# Redesigning a nanobody against NusB, one mutation at a time

The target is the transcription antitermination protein NusB from unclassified Gammaproteobacteria.

Target sequence: MLVQKGSRKTQSRSAARELLVKAIYQWLIANCTFDFLLDQFKADPEYKVVDQEYFDDLLDSIIKDQDNLNSLISENASRDIRNIDLVGKAILFIGLEELKIKNDIPTKVIINEAIELAKKYGVEDSYKFINAVLDKADLRK

Starting nanobody, numbered sequentially from its first residue: QVQLQESGGGLVQAGGSLRLSCAASGSISSIHMAGWYRQAPGKQREFVAISFRDFDYGAGSVKGRFTISRDNAKNTVYLQMNSLEPEDTAVYYCNVEWNSSFYWGQGTQVTVSA

The structures and the binding outcomes below are all computed, the outcomes from a score of each modeled interface, and none has been measured.

## 1. E97D

What happens when the nanobody's Glu97, in CDR3, is shortened to Asp?

Result: the score barely separates this design from the working design, which for now is the starting nanobody and stays in place. Glu97 hydrogen-bonds to the backbone of the target's Leu86, at the start of a helix. Asp97 only grazes Leu86 and the target's Tyr25. Asp is shorter but keeps the negative charge, which may be why losing the hydrogen bond costs so little in the prediction.

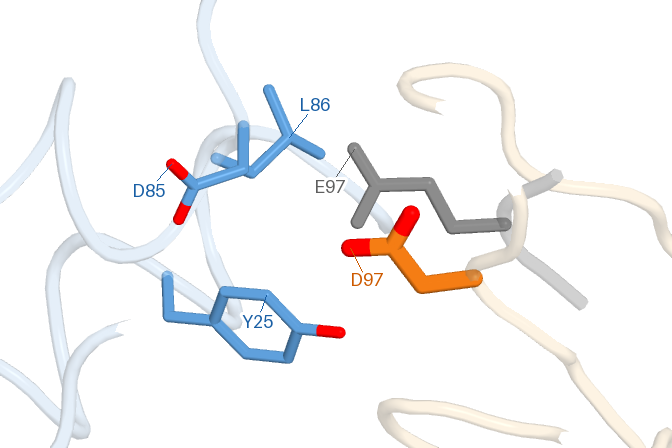
Close-up of E97D, with the old side chain in gray, the new one in orange and the target's Tyr25, Asp85 and Leu86 in blue. The close-ups each come from a single predicted structure, whose polar contacts are dashed; the text follows the consensus of the predictions, so the two can differ.

## 2. E97Q

What if the same Glu97 becomes Gln, which is similar in size but uncharged?

Result: the mutation is disfavored by the calculation, and the working design keeps Glu97. The hydrogen bond from Glu97 to the backbone of Leu86 is the contact at stake, and the model doesn't place Gln97 with any confidence. Since Gln is nearly as large as Glu, the missing negative charge is a likely factor, although no positively charged target residue shows up as its partner.

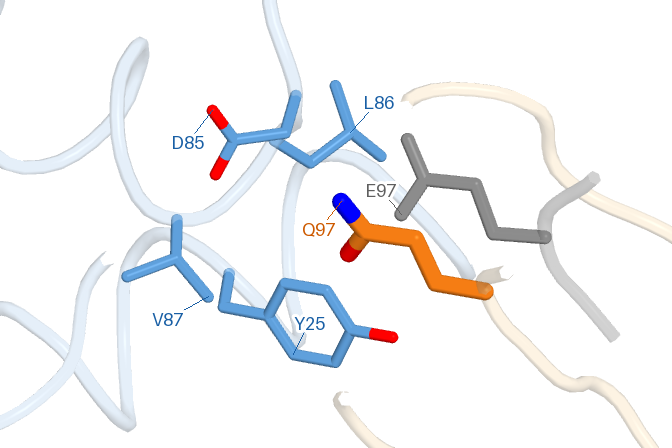
Close-up of E97Q, with the target's Tyr25, Asp85, Leu86 and Val87.

## 3. M33I

How does the interface respond when Met33, in CDR1, is replaced by the branched side chain of Ile?

Result: predicted binding is stronger, and Ile33 joins the working design. Met33 rests against the target's Tyr25 and Val87, both on helices. Ile33 keeps the contact with Tyr25 but not the one with Val87. One contact fewer doesn't explain a gain. Perhaps the more compact, less flexible Ile simply suits the space beside Tyr25 better.

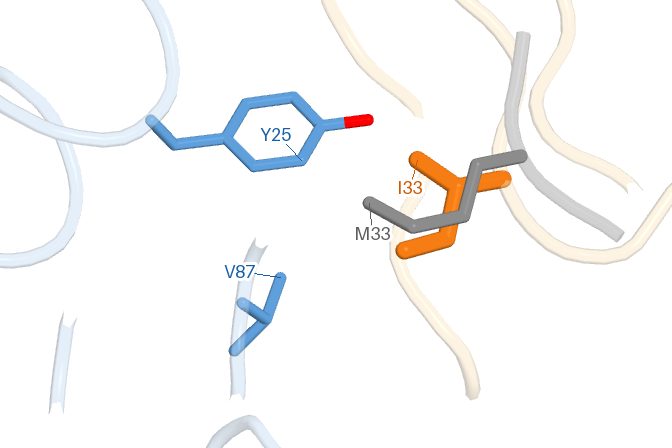
Close-up of M33I, with the target's Tyr25 and Val87.

## 4. I33L

Ile and Leu contain the same atoms, arranged differently. Does swapping Ile33 for Leu matter?

Result: it matters a great deal, as the design is far inferior by the score, and Ile33 stays. Ile33 sits against the target's Tyr25, while the model finds no reliable position for Leu33. The two side chains are equally greasy and equal in size, so the difference probably lies in where they branch.

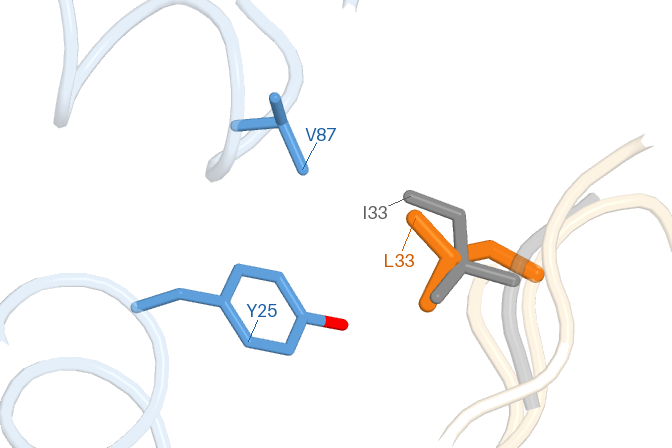
Close-up of I33L, with the target's Tyr25 and Val87.

## 5. D54K

What does reversing the charge at position 54, in CDR2, do when Asp becomes Lys?

Result: the mutation is expected to enhance affinity, and the working design now carries Lys54 as well as Ile33. Asp54 has no lasting contact with the target. Lys54 hydrogen-bonds to the backbone of the target's Lys119, near the end of a helix. Elsewhere, the nanobody's Glu97 no longer touches the target's Asp85. The longer side chain of Lys probably helps it reach the target. Charge alone would not have suggested this change, because Lys119 and its neighbor Lys120 are positive too.

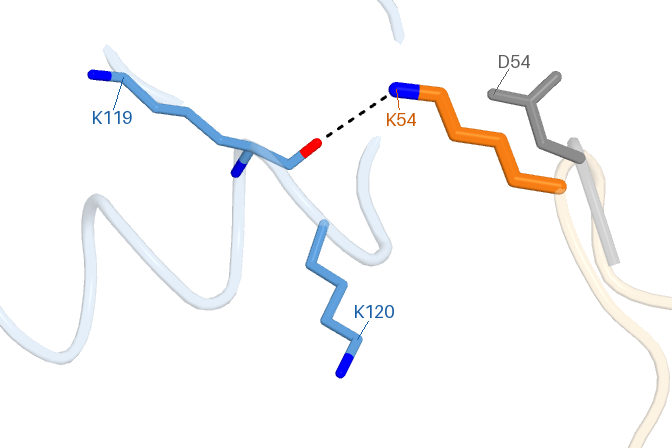
Close-up of D54K, with the target's Lys119 and Lys120.

## 6. Y57H

Can His stand in for Tyr57, at the CDR2 edge of the interface?

Result: the calculation sees no real difference, so Tyr57 remains. Tyr57 lies against the target's Lys22 and Phe41 and hydrogen-bonds to Asp44. His57 keeps the contact with Lys22, gives up Phe41, and forms hydrogen bonds to Lys22, Asp44 and Glu46. Meanwhile the nanobody's Lys63 loses its salt bridges with Asp44 and Glu46 and settles against Pro45 instead. The new hydrogen bonds may roughly offset the lost salt bridges.

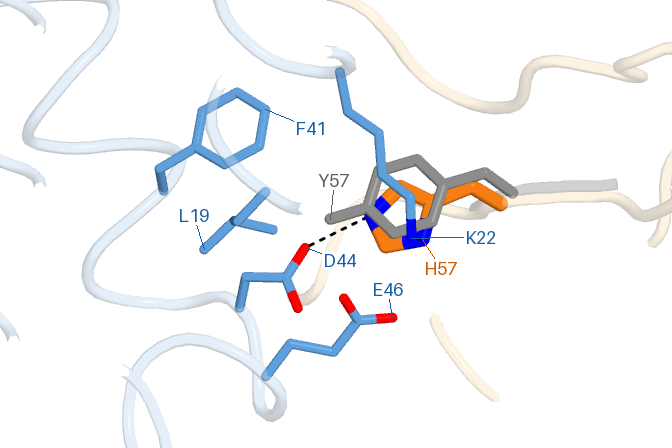
Close-up of Y57H, with the target's Leu19, Lys22, Phe41, Asp44 and Glu46.

## 7. S100N

What if Ser100, in CDR3, becomes the larger but still polar Asn?

Result: the two designs are level by the score, and Ser100 is kept. Ser100 touches the target's Asn83, in a loop, and hydrogen-bonds to its backbone. Asn100 does both as well. With the same contacts made by another polar side chain, a neutral outcome is unsurprising.

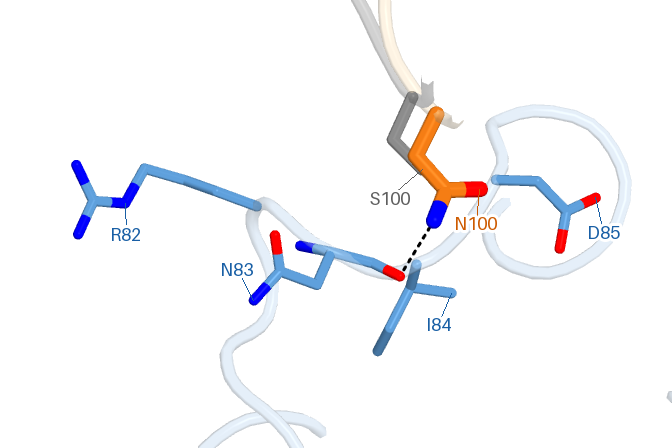
Close-up of S100N, with the target's Arg82, Asn83, Ile84 and Asp85.

## 8. I33N

Back in CDR1, what happens when the greasy Ile33 gives way to the polar Asn?

Result: the design is superior by the score, and Asn33 replaces Ile33 in the working design, alongside Lys54. Both side chains rest against the target's Tyr25, and the model reports no hydrogen bond from Asn33 to the target. The listed contacts therefore don't explain the improvement. They show only that a polar residue can occupy this spot and keep its main neighbor.

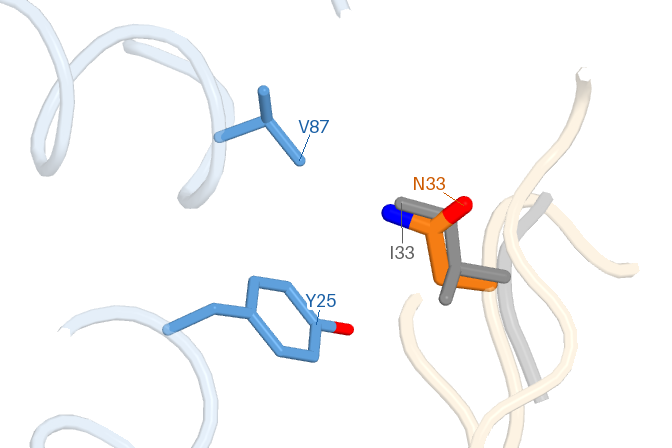
Close-up of I33N, with the target's Tyr25 and Val87.

## 9. N33T

If a polar residue is acceptable at position 33, will Thr serve as well as Asn?

Result: predicted binding is much weaker, and Asn33 stays. Thr33 still touches the target's Tyr25, just as Asn33 does. The differences are elsewhere: Lys54 loses its hydrogen bond to the backbone of Lys119, and Glu97 moves against Asp85, which is also negative. Those shifts may account for part of the drop. Polarity at position 33 is evidently not enough by itself.

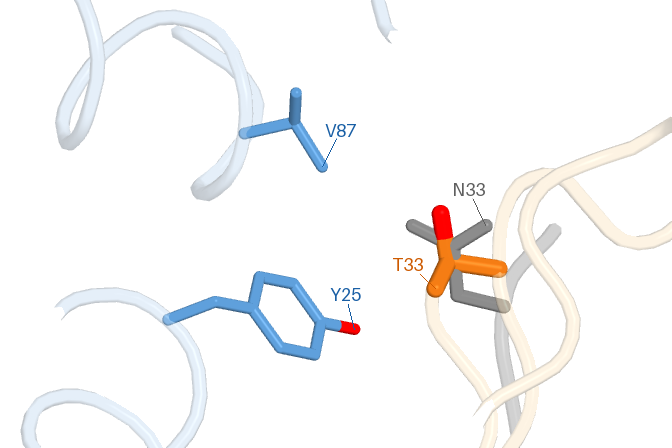
Close-up of N33T, with the target's Tyr25 and Val87.

## 10. S100L

Asn and Ser are both polar. What does a greasy Leu do at position 100?

Result: the score hardly moves, and the working design retains Ser100. The mutation gives up the hydrogen bond to the backbone of Asn83 and the contact with Asn83 itself. In return, Leu100 lies against the target's Arg82 and Asp85, in the same loop. The larger side chain's new contacts may make up for the lost hydrogen bond.

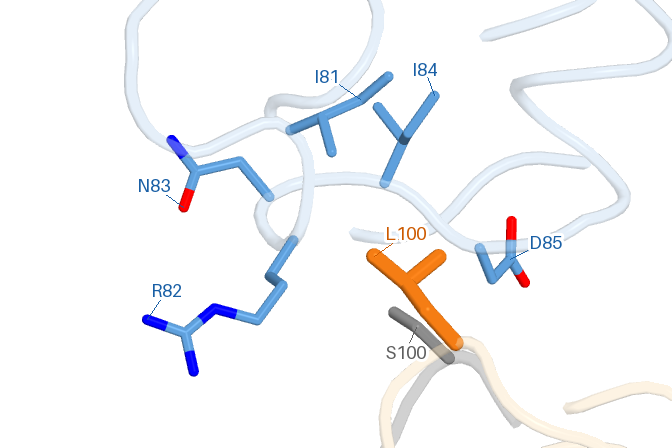
Close-up of S100L, with the target's Ile81, Arg82, Asn83, Ile84 and Asp85.

## 11. E97F

What does a large aromatic side chain do in place of Glu97?

Result: the mutation is strongly disfavored by the calculation, so Glu97 stays. In the working design Glu97 hydrogen-bonds to the target's Tyr25 and to the backbone of Leu86, and also rests against Leu86. Phe97 keeps only the contact with Leu86. Three more contacts disappear: Asn33 with Tyr25, Phe55 with Lys22, and Asn95 with Ile29. Phe has neither the charge nor the hydrogen-bonding groups of Glu, which probably contributes to the loss.

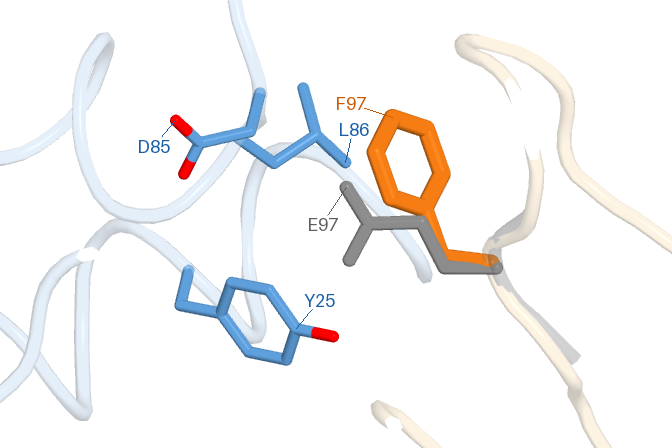
Close-up of E97F, with the target's Tyr25, Asp85 and Leu86.

## 12. N95I

Asn95, in CDR3, faces the greasy Ile29 on a target helix. Would Ile be a better match?

Result: the design is expected to have greatly reduced affinity, and Asn95 is retained. Ile95 touches Ile29 just as Asn95 does, so the direct contact doesn't explain the drop. Other contacts do go missing: Asn33 with Tyr25, Gln44 with Thr33, and Phe47 with Phe41. The mutation may disturb the interface around it, but the contacts don't show how.

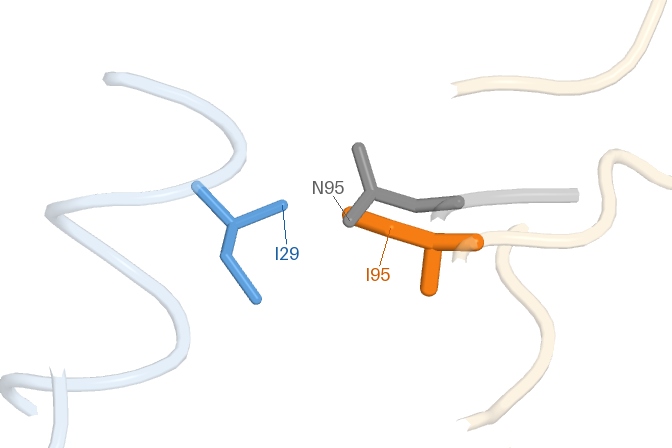
Close-up of N95I, with the target's Ile29.

## 13. G58Q

Gly58, in CDR2, has no side chain. Does giving it the long, polar one of Gln add anything?

Result: the design scores on a par with the working design, which keeps Gly58. Gly58 makes only slight contact with the target's Asp44, and so does Gln58. Elsewhere, Glu97 comes close to Asp85, which carries the same charge. The added side chain probably changes little because it finds no real partner on the target.

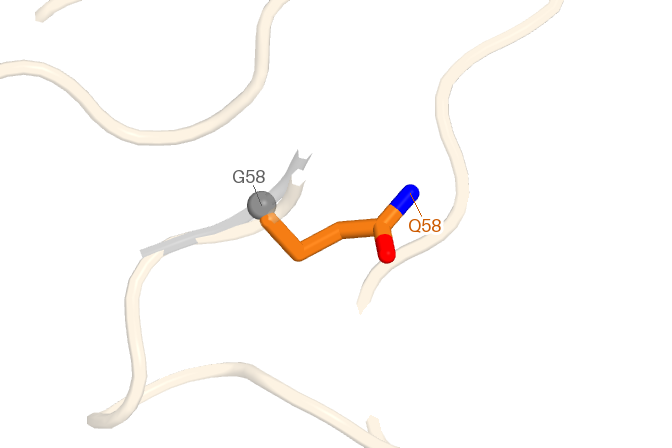
Close-up of G58Q, where no target residue is near enough to be drawn.

## 14. E97M

Met is flexible and greasy, and closer to Glu in length than Phe is. Can it replace Glu97?

Result: the design is far inferior by the score, and Glu97 holds its place. Met97 rests against the target's Asp85 and Leu86, but the hydrogen bonds to Tyr25 and to the backbone of Leu86 are gone. Lys63 also gains a contact with Pro45. Met cannot replace the charge of Glu, and its greasy contacts don't appear to compensate.

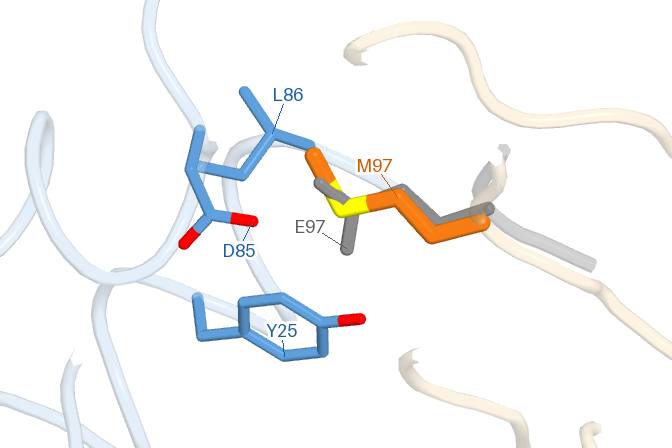
Close-up of E97M, with the target's Tyr25, Asp85 and Leu86.

## 15. F102G

What is left when Phe102, in CDR3, is cut back to Gly?

Result: predicted binding is weaker, and Phe102 remains. Phe102 lies against the target's Ile29 and Leu86, two greasy residues. Gly102 has no steady contact with the target at all. Losing a large aromatic side chain from a greasy patch is the likely reason.

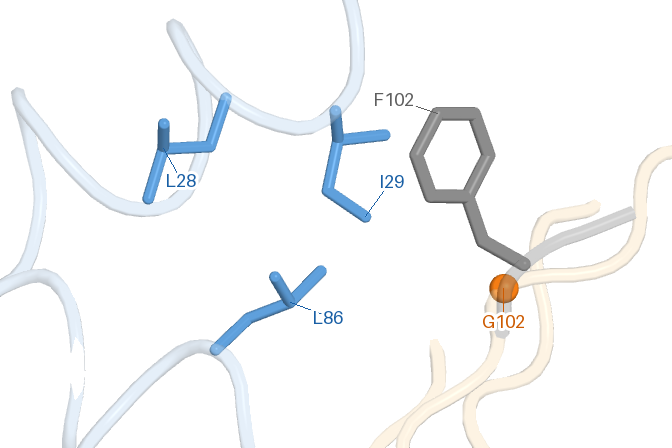
Close-up of F102G, with the target's Leu28, Ile29 and Leu86.

## 16. F52Y

Tyr is Phe with a hydroxyl group added. What does that group do at position 52, in CDR2?

Result: the mutation is disfavored by the calculation, and Phe52 stays. Tyr52 keeps both of Phe52's contacts, with the target's Tyr25 and Val87, and adds a hydrogen bond to Asp85. However, Asn33 loses its contact with Tyr25. The extra polar group may not suit this largely greasy spot, and the new hydrogen bond doesn't make up the difference in the score.

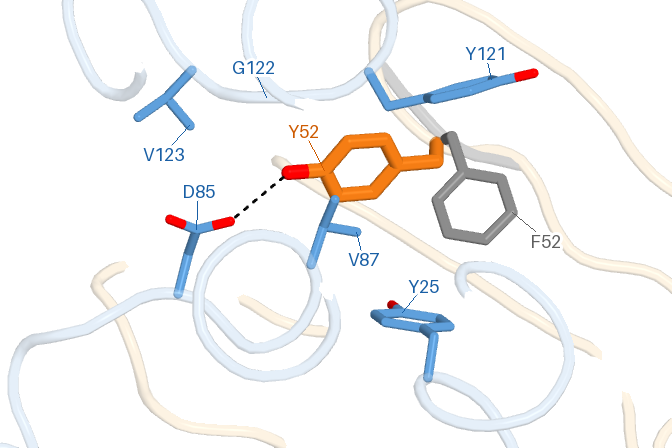
Close-up of F52Y, with the target's Tyr25, Asp85, Val87, Tyr121, Gly122 and Val123.

## The best design

The best design is the one from the eighth trial. It differs from the starting nanobody by two mutations, M33N and D54K, and its predicted binding is far stronger.

Final nanobody sequence: QVQLQESGGGLVQAGGSLRLSCAASGSISSIHNAGWYRQAPGKQREFVAISFRKFDYGAGSVKGRFTISRDNAKNTVYLQMNSLEPEDTAVYYCNVEWNSSFYWGQGTQVTVSA

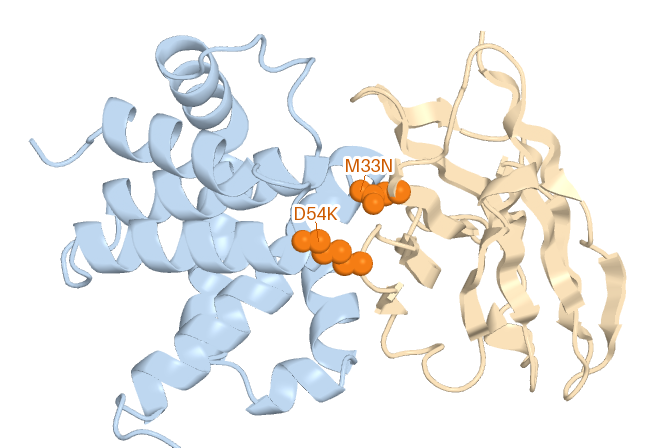
The whole final complex, with the target in pale blue, the nanobody in pale orange, and the side chains that differ from the start as orange spheres.

## What this target wants from a binder

The predictions favor a greasy, largely aromatic core against the target's Tyr25, Ile29, Leu86 and Val87. Phe102 and Phe52 were tested there: removing the first is unfavorable, and so is adding a hydroxyl to the second. Tyr37, Ile50 and Trp104 also line this region but were never varied, so their importance is only inferred from their contacts.

Position 97 calls for a negative charge. Glu and Asp score alike, Gln is worse, and Phe and Met are far worse. Position 95 favors Asn over Ile, even though it faces a greasy residue.

Position 33 is the most particular. Asn scores best, ahead of Ile and then Met, while Leu and Thr are both strongly disfavored. Neither size nor polarity explains that order, so it is safer to test each residue here than to trust a rule.

At position 54 the predictions favor a Lys that reaches the backbone of Lys119. Near the target's Asp44 and Glu46, Lys63 offers matching positive charge, and position 57 accepts either Tyr or His. Positions 58 and 100 are tolerant, and changes there bring no predicted gain.

What the predictions warn against is greasy replacements at 95 and 97, an emptied position 102, and the assumption that one more contact or hydrogen bond means better binding.